The starting design is a nanobody directed at an ABM domain-containing protein from Desulfosarcina.

Target: MITILFSVRVVDGKVEAFHEFAEQATPLSRADDGCLGYVFHQQKDDPRNFVLREQWRDKEALAEHIKHLIAVFGPPKPGEQLPASMTALCESFDLKFYNVIGD

Starting nanobody: EVQLVESGGGLVQPGGSLRLSCAASGGDFDYLSMGWFRQAPGKEREFVAAINLFVDLPAYADSVKGRFTISADNSKNTAYLQMNSLKPEDTAVYYCAKSTSNGSRDWGQGTLVTVSS

Numbering is sequential along each chain, with no antibody scheme. All structures and binding effects described here are computed predictions, not measurements.

The nanobody touches a helix, a loop and a strand of the target. In CDR2, Val55 and Leu57 lie along the helix between Lys59 and Lys67, and Asp56 pairs with Lys59. Binder Ser33 and Asn52 meet Gln81 in the loop, while framework Phe47 covers Pro78 and Gly79. At the strand, binder Asp30 pairs with Lys96, Phe54 touches Phe97, and Ser101 of CDR3 makes a backbone hydrogen bond with Leu95. This design is the first template, and each mutant is built on and compared with the template then current.

## Mutant 1: all three CDRs

Asp30→Glu + Phe54→Tyr + Leu57→Ile + Asn102→Tyr is predicted to bind far worse. Three replacements look conservative, yet the complex can no longer be modelled reliably, so none can be singled out.

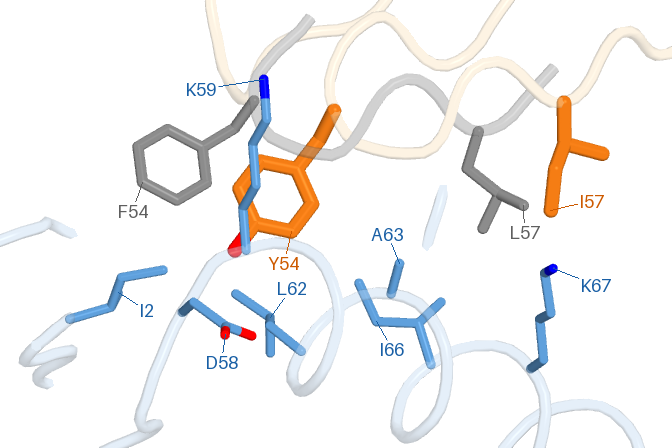
Phe54→Tyr and Leu57→Ile near target Ile2, Leu62 and Ile66, with old side chains gray, new ones orange and target residues blue. Each close-up shows one of several predicted models, with close polar atoms joined by dashes; some don't hold up in repeat predictions, and the text doesn't count them.

## Mutant 2: positions 33 and 101

With Ser33→Arg + Ser101→Ile, predicted binding is much weaker. No dependable pose emerges. Both serines sit directly against the target, so larger side chains may crowd the loop or the strand.

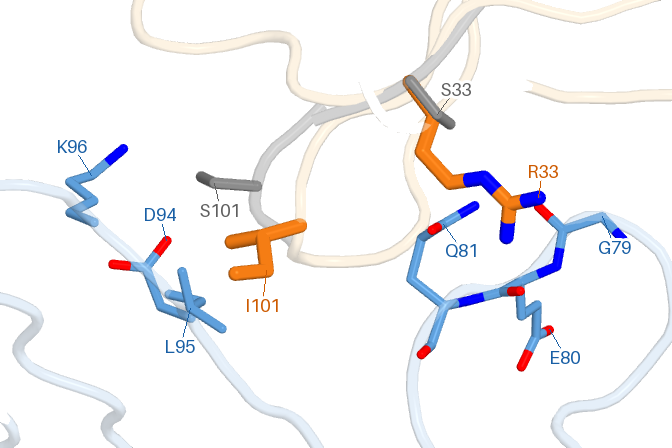
Ser101→Ile and Ser33→Arg laid onto the template's pose, with target Gly79 to Gln81 and Asp94 to Lys96.

## Mutant 3: position 30

Asp30→Val leaves predicted binding about the same. The salt bridge to target Lys96 gives way to a nonpolar contact with Phe97, while binder Leu32 reaches Phe93 and Ser33 hydrogen-bonds to the Gly79 backbone. The charge pair seems replaceable, but the template stays.

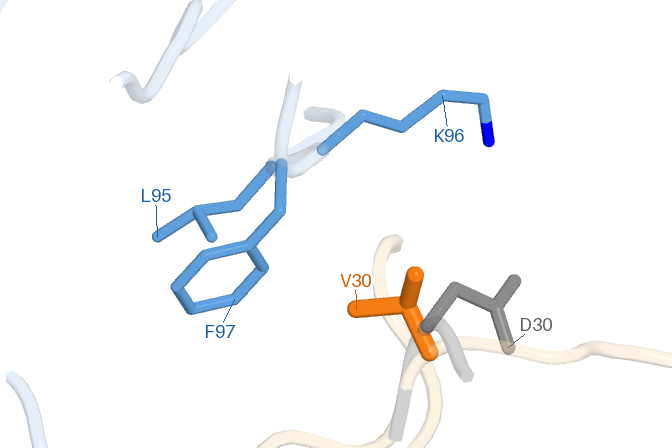
Asp30→Val beside target Leu95, Lys96 and Phe97.

## Mutant 4: position 101

Ser101→Gly is a better predicted binder and becomes the template. It gives up the serine's hydrogen bonds to target Asp94 and Lys96 but keeps the backbone bond to Leu95. Main-chain pairing is probably what matters here, and glycine may let CDR3 settle more easily against the strand.

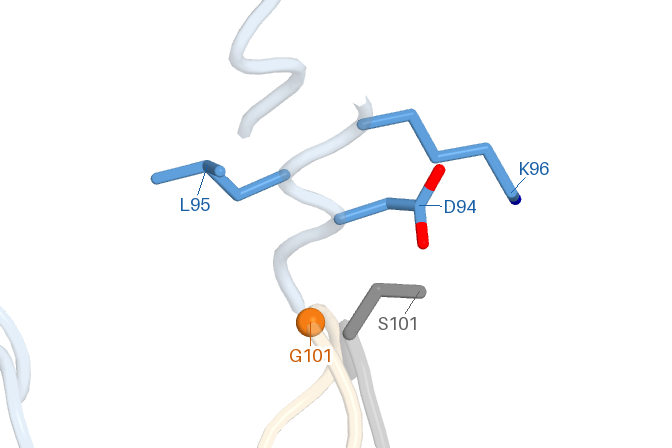
Ser101→Gly beside target Asp94, Leu95 and Lys96.

## Mutant 5: positions 33, 54, 57 and 101

Ser33→Gln + Phe54→Met + Leu57→Arg + Gly101→Asn is expected to reduce affinity sharply. The model cannot place it with confidence. The loop, helix and strand contacts are all altered together, so the cause is unresolved.

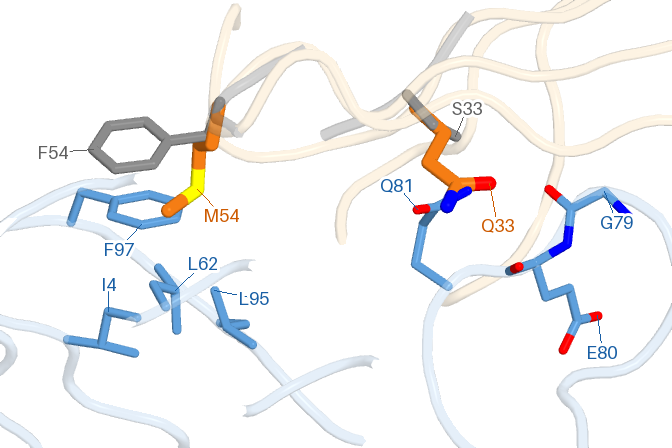
Phe54→Met and Ser33→Gln laid onto the template's pose, near target Leu62, Gln81 and Phe97.

## Mutant 6: positions 54 and 99

For Phe54→Tyr + Ser99→Thr, predicted binding is stronger, and both are carried forward. Tyr54 keeps an aromatic ring against target Phe97, and Thr99 in CDR3 only grazes Gly79, as serine did. The contacts do not explain the gain, though Tyr54 is evidently tolerated apart from its companions in mutant 1.

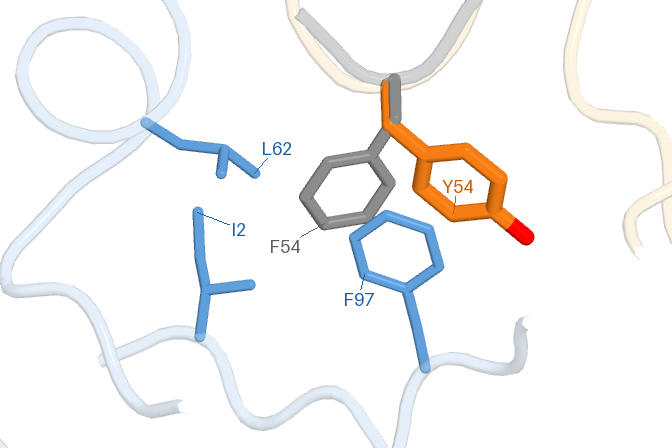
Phe54→Tyr with target Ile2, Leu62 and Phe97.

## Mutant 7: position 57

Leu57→Ser is a far poorer predicted binder. Leucine lies against target Ile66 and Lys67, whereas the short, polar serine holds no lasting contact. Binder Arg105 also loses a hydrogen bond to the Gly79 backbone. The helix appears to need a sizeable hydrophobic partner.

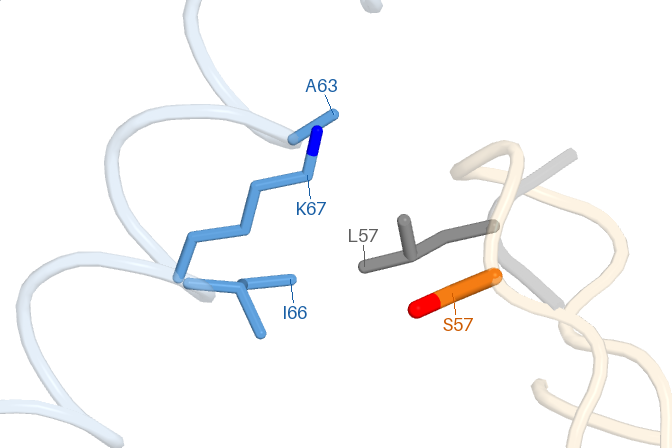
Leu57→Ser facing target Ala63, Ile66 and Lys67.

## Mutant 8: CDR3 and position 54

Tyr54→Gly + Thr99→Trp + Gly101→Thr + Arg105→Trp is predicted to bind much worse. The nanobody shifts, with Trp99 meeting target Gln81 and Phe93, Thr101 touching Lys96 and Phe97, and binder Phe29 joining the interface. But Gly54 leaves Phe97, Trp105 lacks the arginine's hydrogen bond, and Val55 and Leu57 lose helix contacts. The new packing apparently cannot repay these losses.

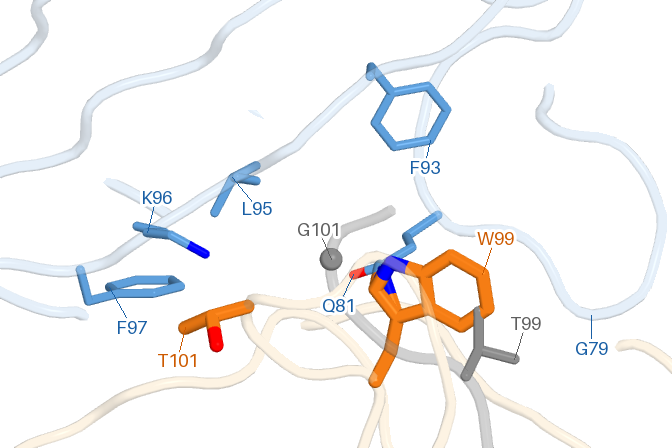
Gly101→Thr and Thr99→Trp among target Gly79, Gln81, Phe93 and Leu95 to Phe97.

## Mutant 9: CDR1 and CDR2

Asp30→Asn + Leu32→Ile + Val55→Thr + Pro58→Thr is expected to enhance affinity, and all four enter the template. Asn30 still touches target Lys96 and adds a hydrogen bond to Asp94, an acid that aspartate would tend to repel. Ile32 keeps Gln81 and reaches Phe97. Thr55, shaped like valine, stays on Leu62 and Ala63, and binder Leu57 now touches Ala63 too. Position 58 remains out of contact. The credit cannot be divided.

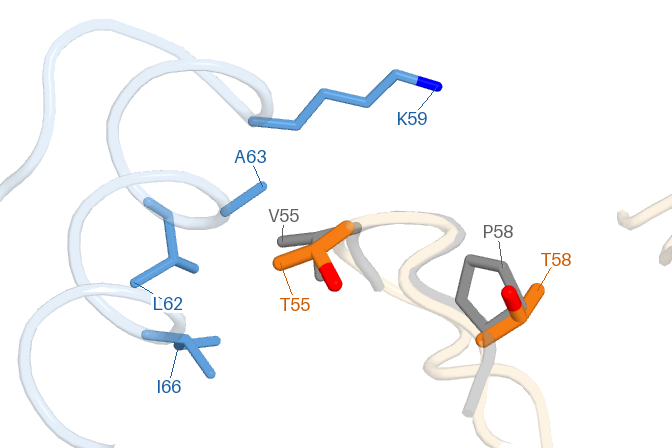
Val55→Thr and Pro58→Thr with target Lys59, Leu62, Ala63 and Ile66.

## Mutant 10: positions 30 and 57

Predicted binding is far weaker with Asn30→Asp + Leu57→Ala. Asp30 trades the hydrogen bond to target Asp94 for a salt bridge to Lys96, Ala57 loses the helix, and binder Ile32 leaves Phe97. Given mutant 7, shortening Leu57 is the likelier cause.

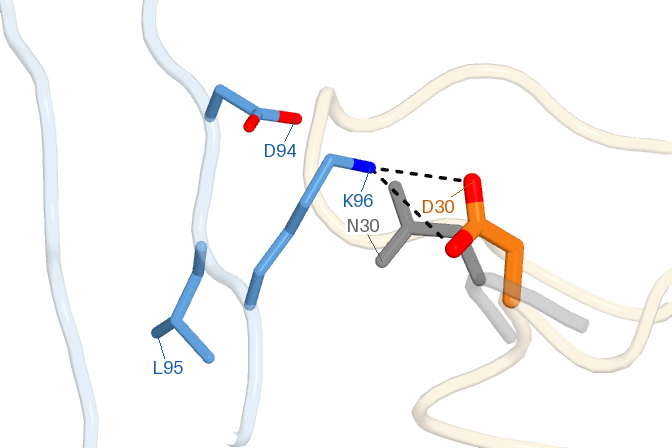
Asn30→Asp beside target Asp94, Leu95 and Lys96.

## Mutant 11: position 32

Ile32→Pro makes a much poorer predicted binder. Isoleucine spans target Gln81 and Phe97, while proline holds neither, although binder Tyr31 finds Leu95. Proline has less reach and may also distort CDR1.

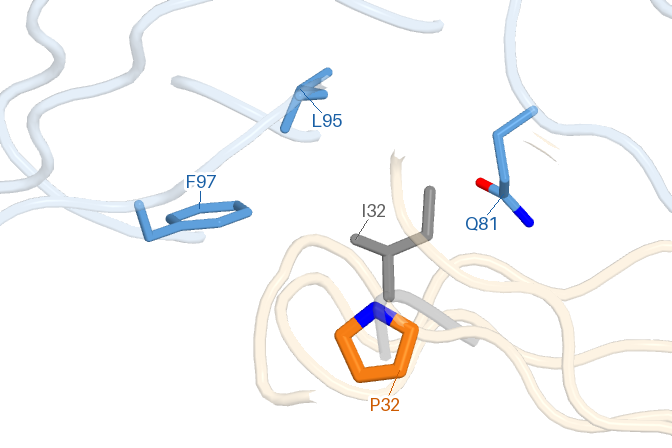
Ile32→Pro with target Gln81, Leu95 and Phe97.

## Mutant 12: positions 54 and 55

Tyr54→Trp + Thr55→Phe is expected to reduce affinity greatly. Trp54 stays on target Phe97, and Phe55 keeps Leu62 while trading Ala63 for Ile66, Gln81 and Leu82. However, the Asp56 salt bridge to Lys59 breaks, binder Ile32 leaves Phe97, and Leu57 leaves Ala63. The added bulk probably pushes its neighbours out of place.

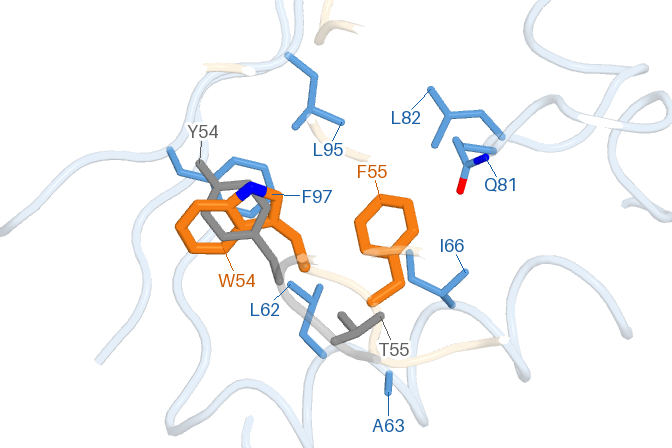
Thr55→Phe and Tyr54→Trp among target Leu62, Ile66, Gln81, Leu82 and Phe97.

## Mutant 13: positions 50 and 102

Ala50→Leu + Asn102→Ile is predicted to bind far worse. No reliable complex is obtained. Ala50 only brushes target Gln81, and Asn102 skims Phe93 and Asp94, but such light contact need not mean there is room for a hydrophobic branch.

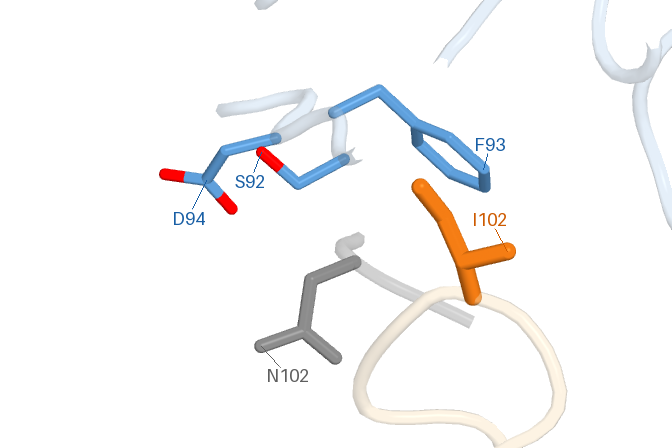
Asn102→Ile laid onto the template's pose, beside target Ser92, Phe93 and Asp94.

## Mutant 14: positions 29 and 33

Phe29→Ser + Ser33→Tyr is predicted to bind better and becomes the template. Where Ser33 touched only target Gln81, tyrosine lies across Glu80 and Gln81 and hydrogen-bonds to the Gln81 backbone. Binder Asn30 gains a hydrogen bond to the Leu95 backbone, Ile32 reaches Leu95, and framework Phe37 meets Pro78, though Arg105 loses its bond to Gly79. Position 29 stays out of contact, so Tyr33 is the more plausible contributor, although it is not tested alone.

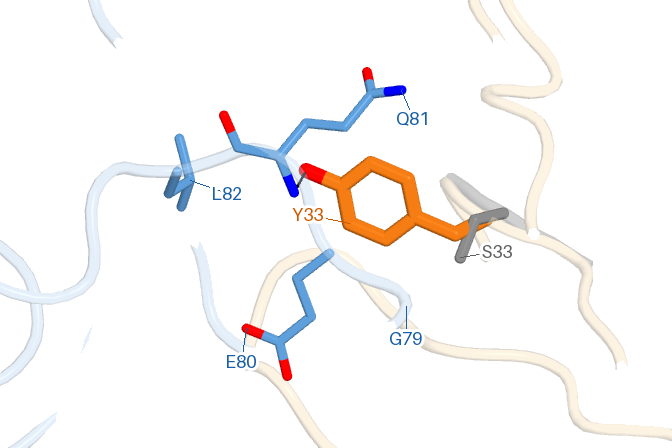
Ser33→Tyr against target Gly79, Glu80, Gln81 and Leu82.

## Mutant 15: positions 33 and 54

With Tyr33→Asn + Tyr54→Met, predicted binding is much weaker. Asn33 touches target Gln81 and bonds to the Gly79 backbone, but loses Glu80 and the Gln81 backbone. Met54 still meets Phe97, yet binder Asn30 leaves Lys96 and Ile32 slips from the strand toward Gln81. The rings may help seat their neighbours.

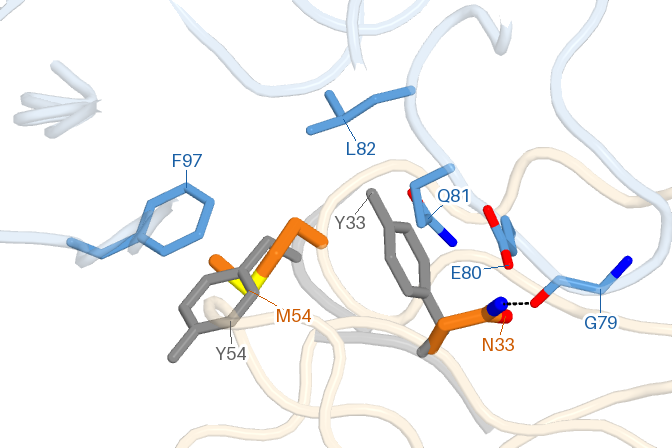
Tyr33→Asn and Tyr54→Met with target Gly79 to Leu82 and Phe97.

## Mutant 16: positions 30 and 52

Asn30→Tyr + Asn52→Ile is a far poorer predicted binder. Asn30 had hydrogen-bonded to target Leu95 and Asn52 to Gln81, and neither new side chain stays in contact. Binder Tyr33, Phe37 and Ala50 also lose loop interactions. Since position 30 earlier accepted valine, losing the Asn52 amide may matter more, though tyrosine could simply be too large.

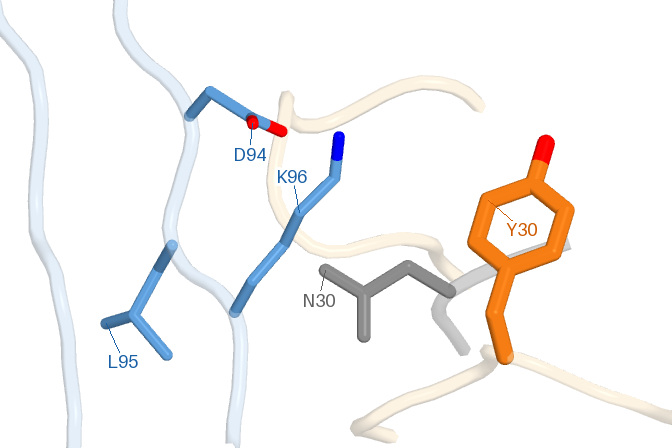
Asn30→Tyr beside target Asp94, Leu95 and Lys96.

## Mutant 17: positions 54 and 101

Tyr54→Ser + Gly101→Ser is expected to reduce affinity steeply. The pose becomes too uncertain to interpret. Ser101 was compatible with the starting complex, so suspicion falls mainly on removing the ring that meets target Phe97.

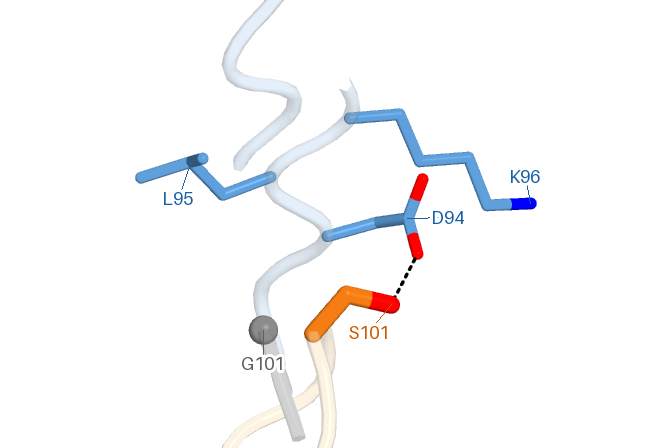
Gly101→Ser beside target Asp94, Leu95 and Lys96.

## Mutant 18: positions 54 and 105

Predicted binding is far weaker for Tyr54→Ile + Arg105→Ser. Ile54 still touches target Phe97, but Ser105 loses the arginine's salt bridge to Glu80 and hydrogen bond to the Pro78 backbone. Binder Tyr33 loosens from the loop and Asn30 leaves Lys96. Either replacement could be responsible.

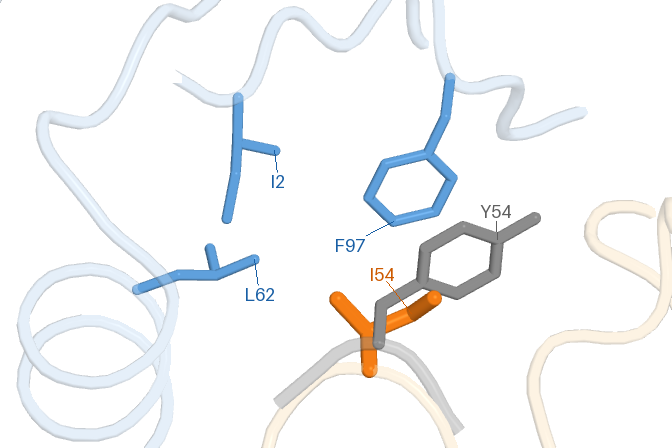
Tyr54→Ile with target Ile2, Leu62 and Phe97.

## What the target favors

The best design is mutant 14, predicted to bind far better than the start. It carries Phe29→Ser + Asp30→Asn + Leu32→Ile + Ser33→Tyr + Phe54→Tyr + Val55→Thr + Pro58→Thr + Ser99→Thr + Ser101→Gly, and its interface is modelled with confidence.

Final nanobody: EVQLVESGGGLVQPGGSLRLSCAASGGDSNYIYMGWFRQAPGKEREFVAAINLYTDLTAYADSVKGRFTISADNSKNTAYLQMNSLKPEDTAVYYCAKTTGNGSRDWGQGTLVTVSS

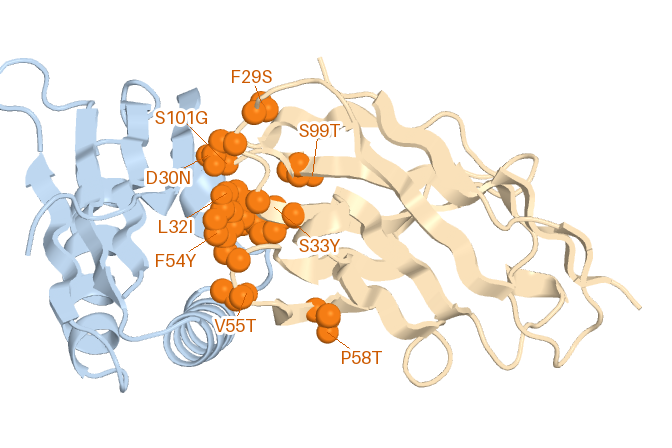
The whole final complex, with the target pale blue, the binder pale orange and side chains that differ from the start as orange spheres.

Along the target helix, the predictions favor hydrophobic Leu57 against Ala63, Ile66 and Lys67, a compact residue at 55 against Leu62, and acidic Asp56 opposite Lys59. At the strand, they favor Gly101 and Asn30 hydrogen-bonding to the Leu95 backbone, Ile32 against Leu95 and Phe97, and phenylalanine or tyrosine at 54 against Phe97. A salt bridge to Lys96 appears dispensable.

At the target loop, the favored arrangement has aromatic Tyr33 across Glu80 and Gln81, the Asn52 amide bonded to Gln81, and basic Arg105 paired with Glu80, which Thr99 also touches. Binder Phe37, Phe47 and Ala50 cover Pro78 and Gly79.

The clearest things to avoid, each tested alone, are a small polar residue at binder position 57 and proline at 32. On the less direct evidence of combined replacements, the predictions also disfavor added bulk at 50, 55, 101 and 102, and the loss of Tyr33, Asn52, Arg105 or the ring at 54.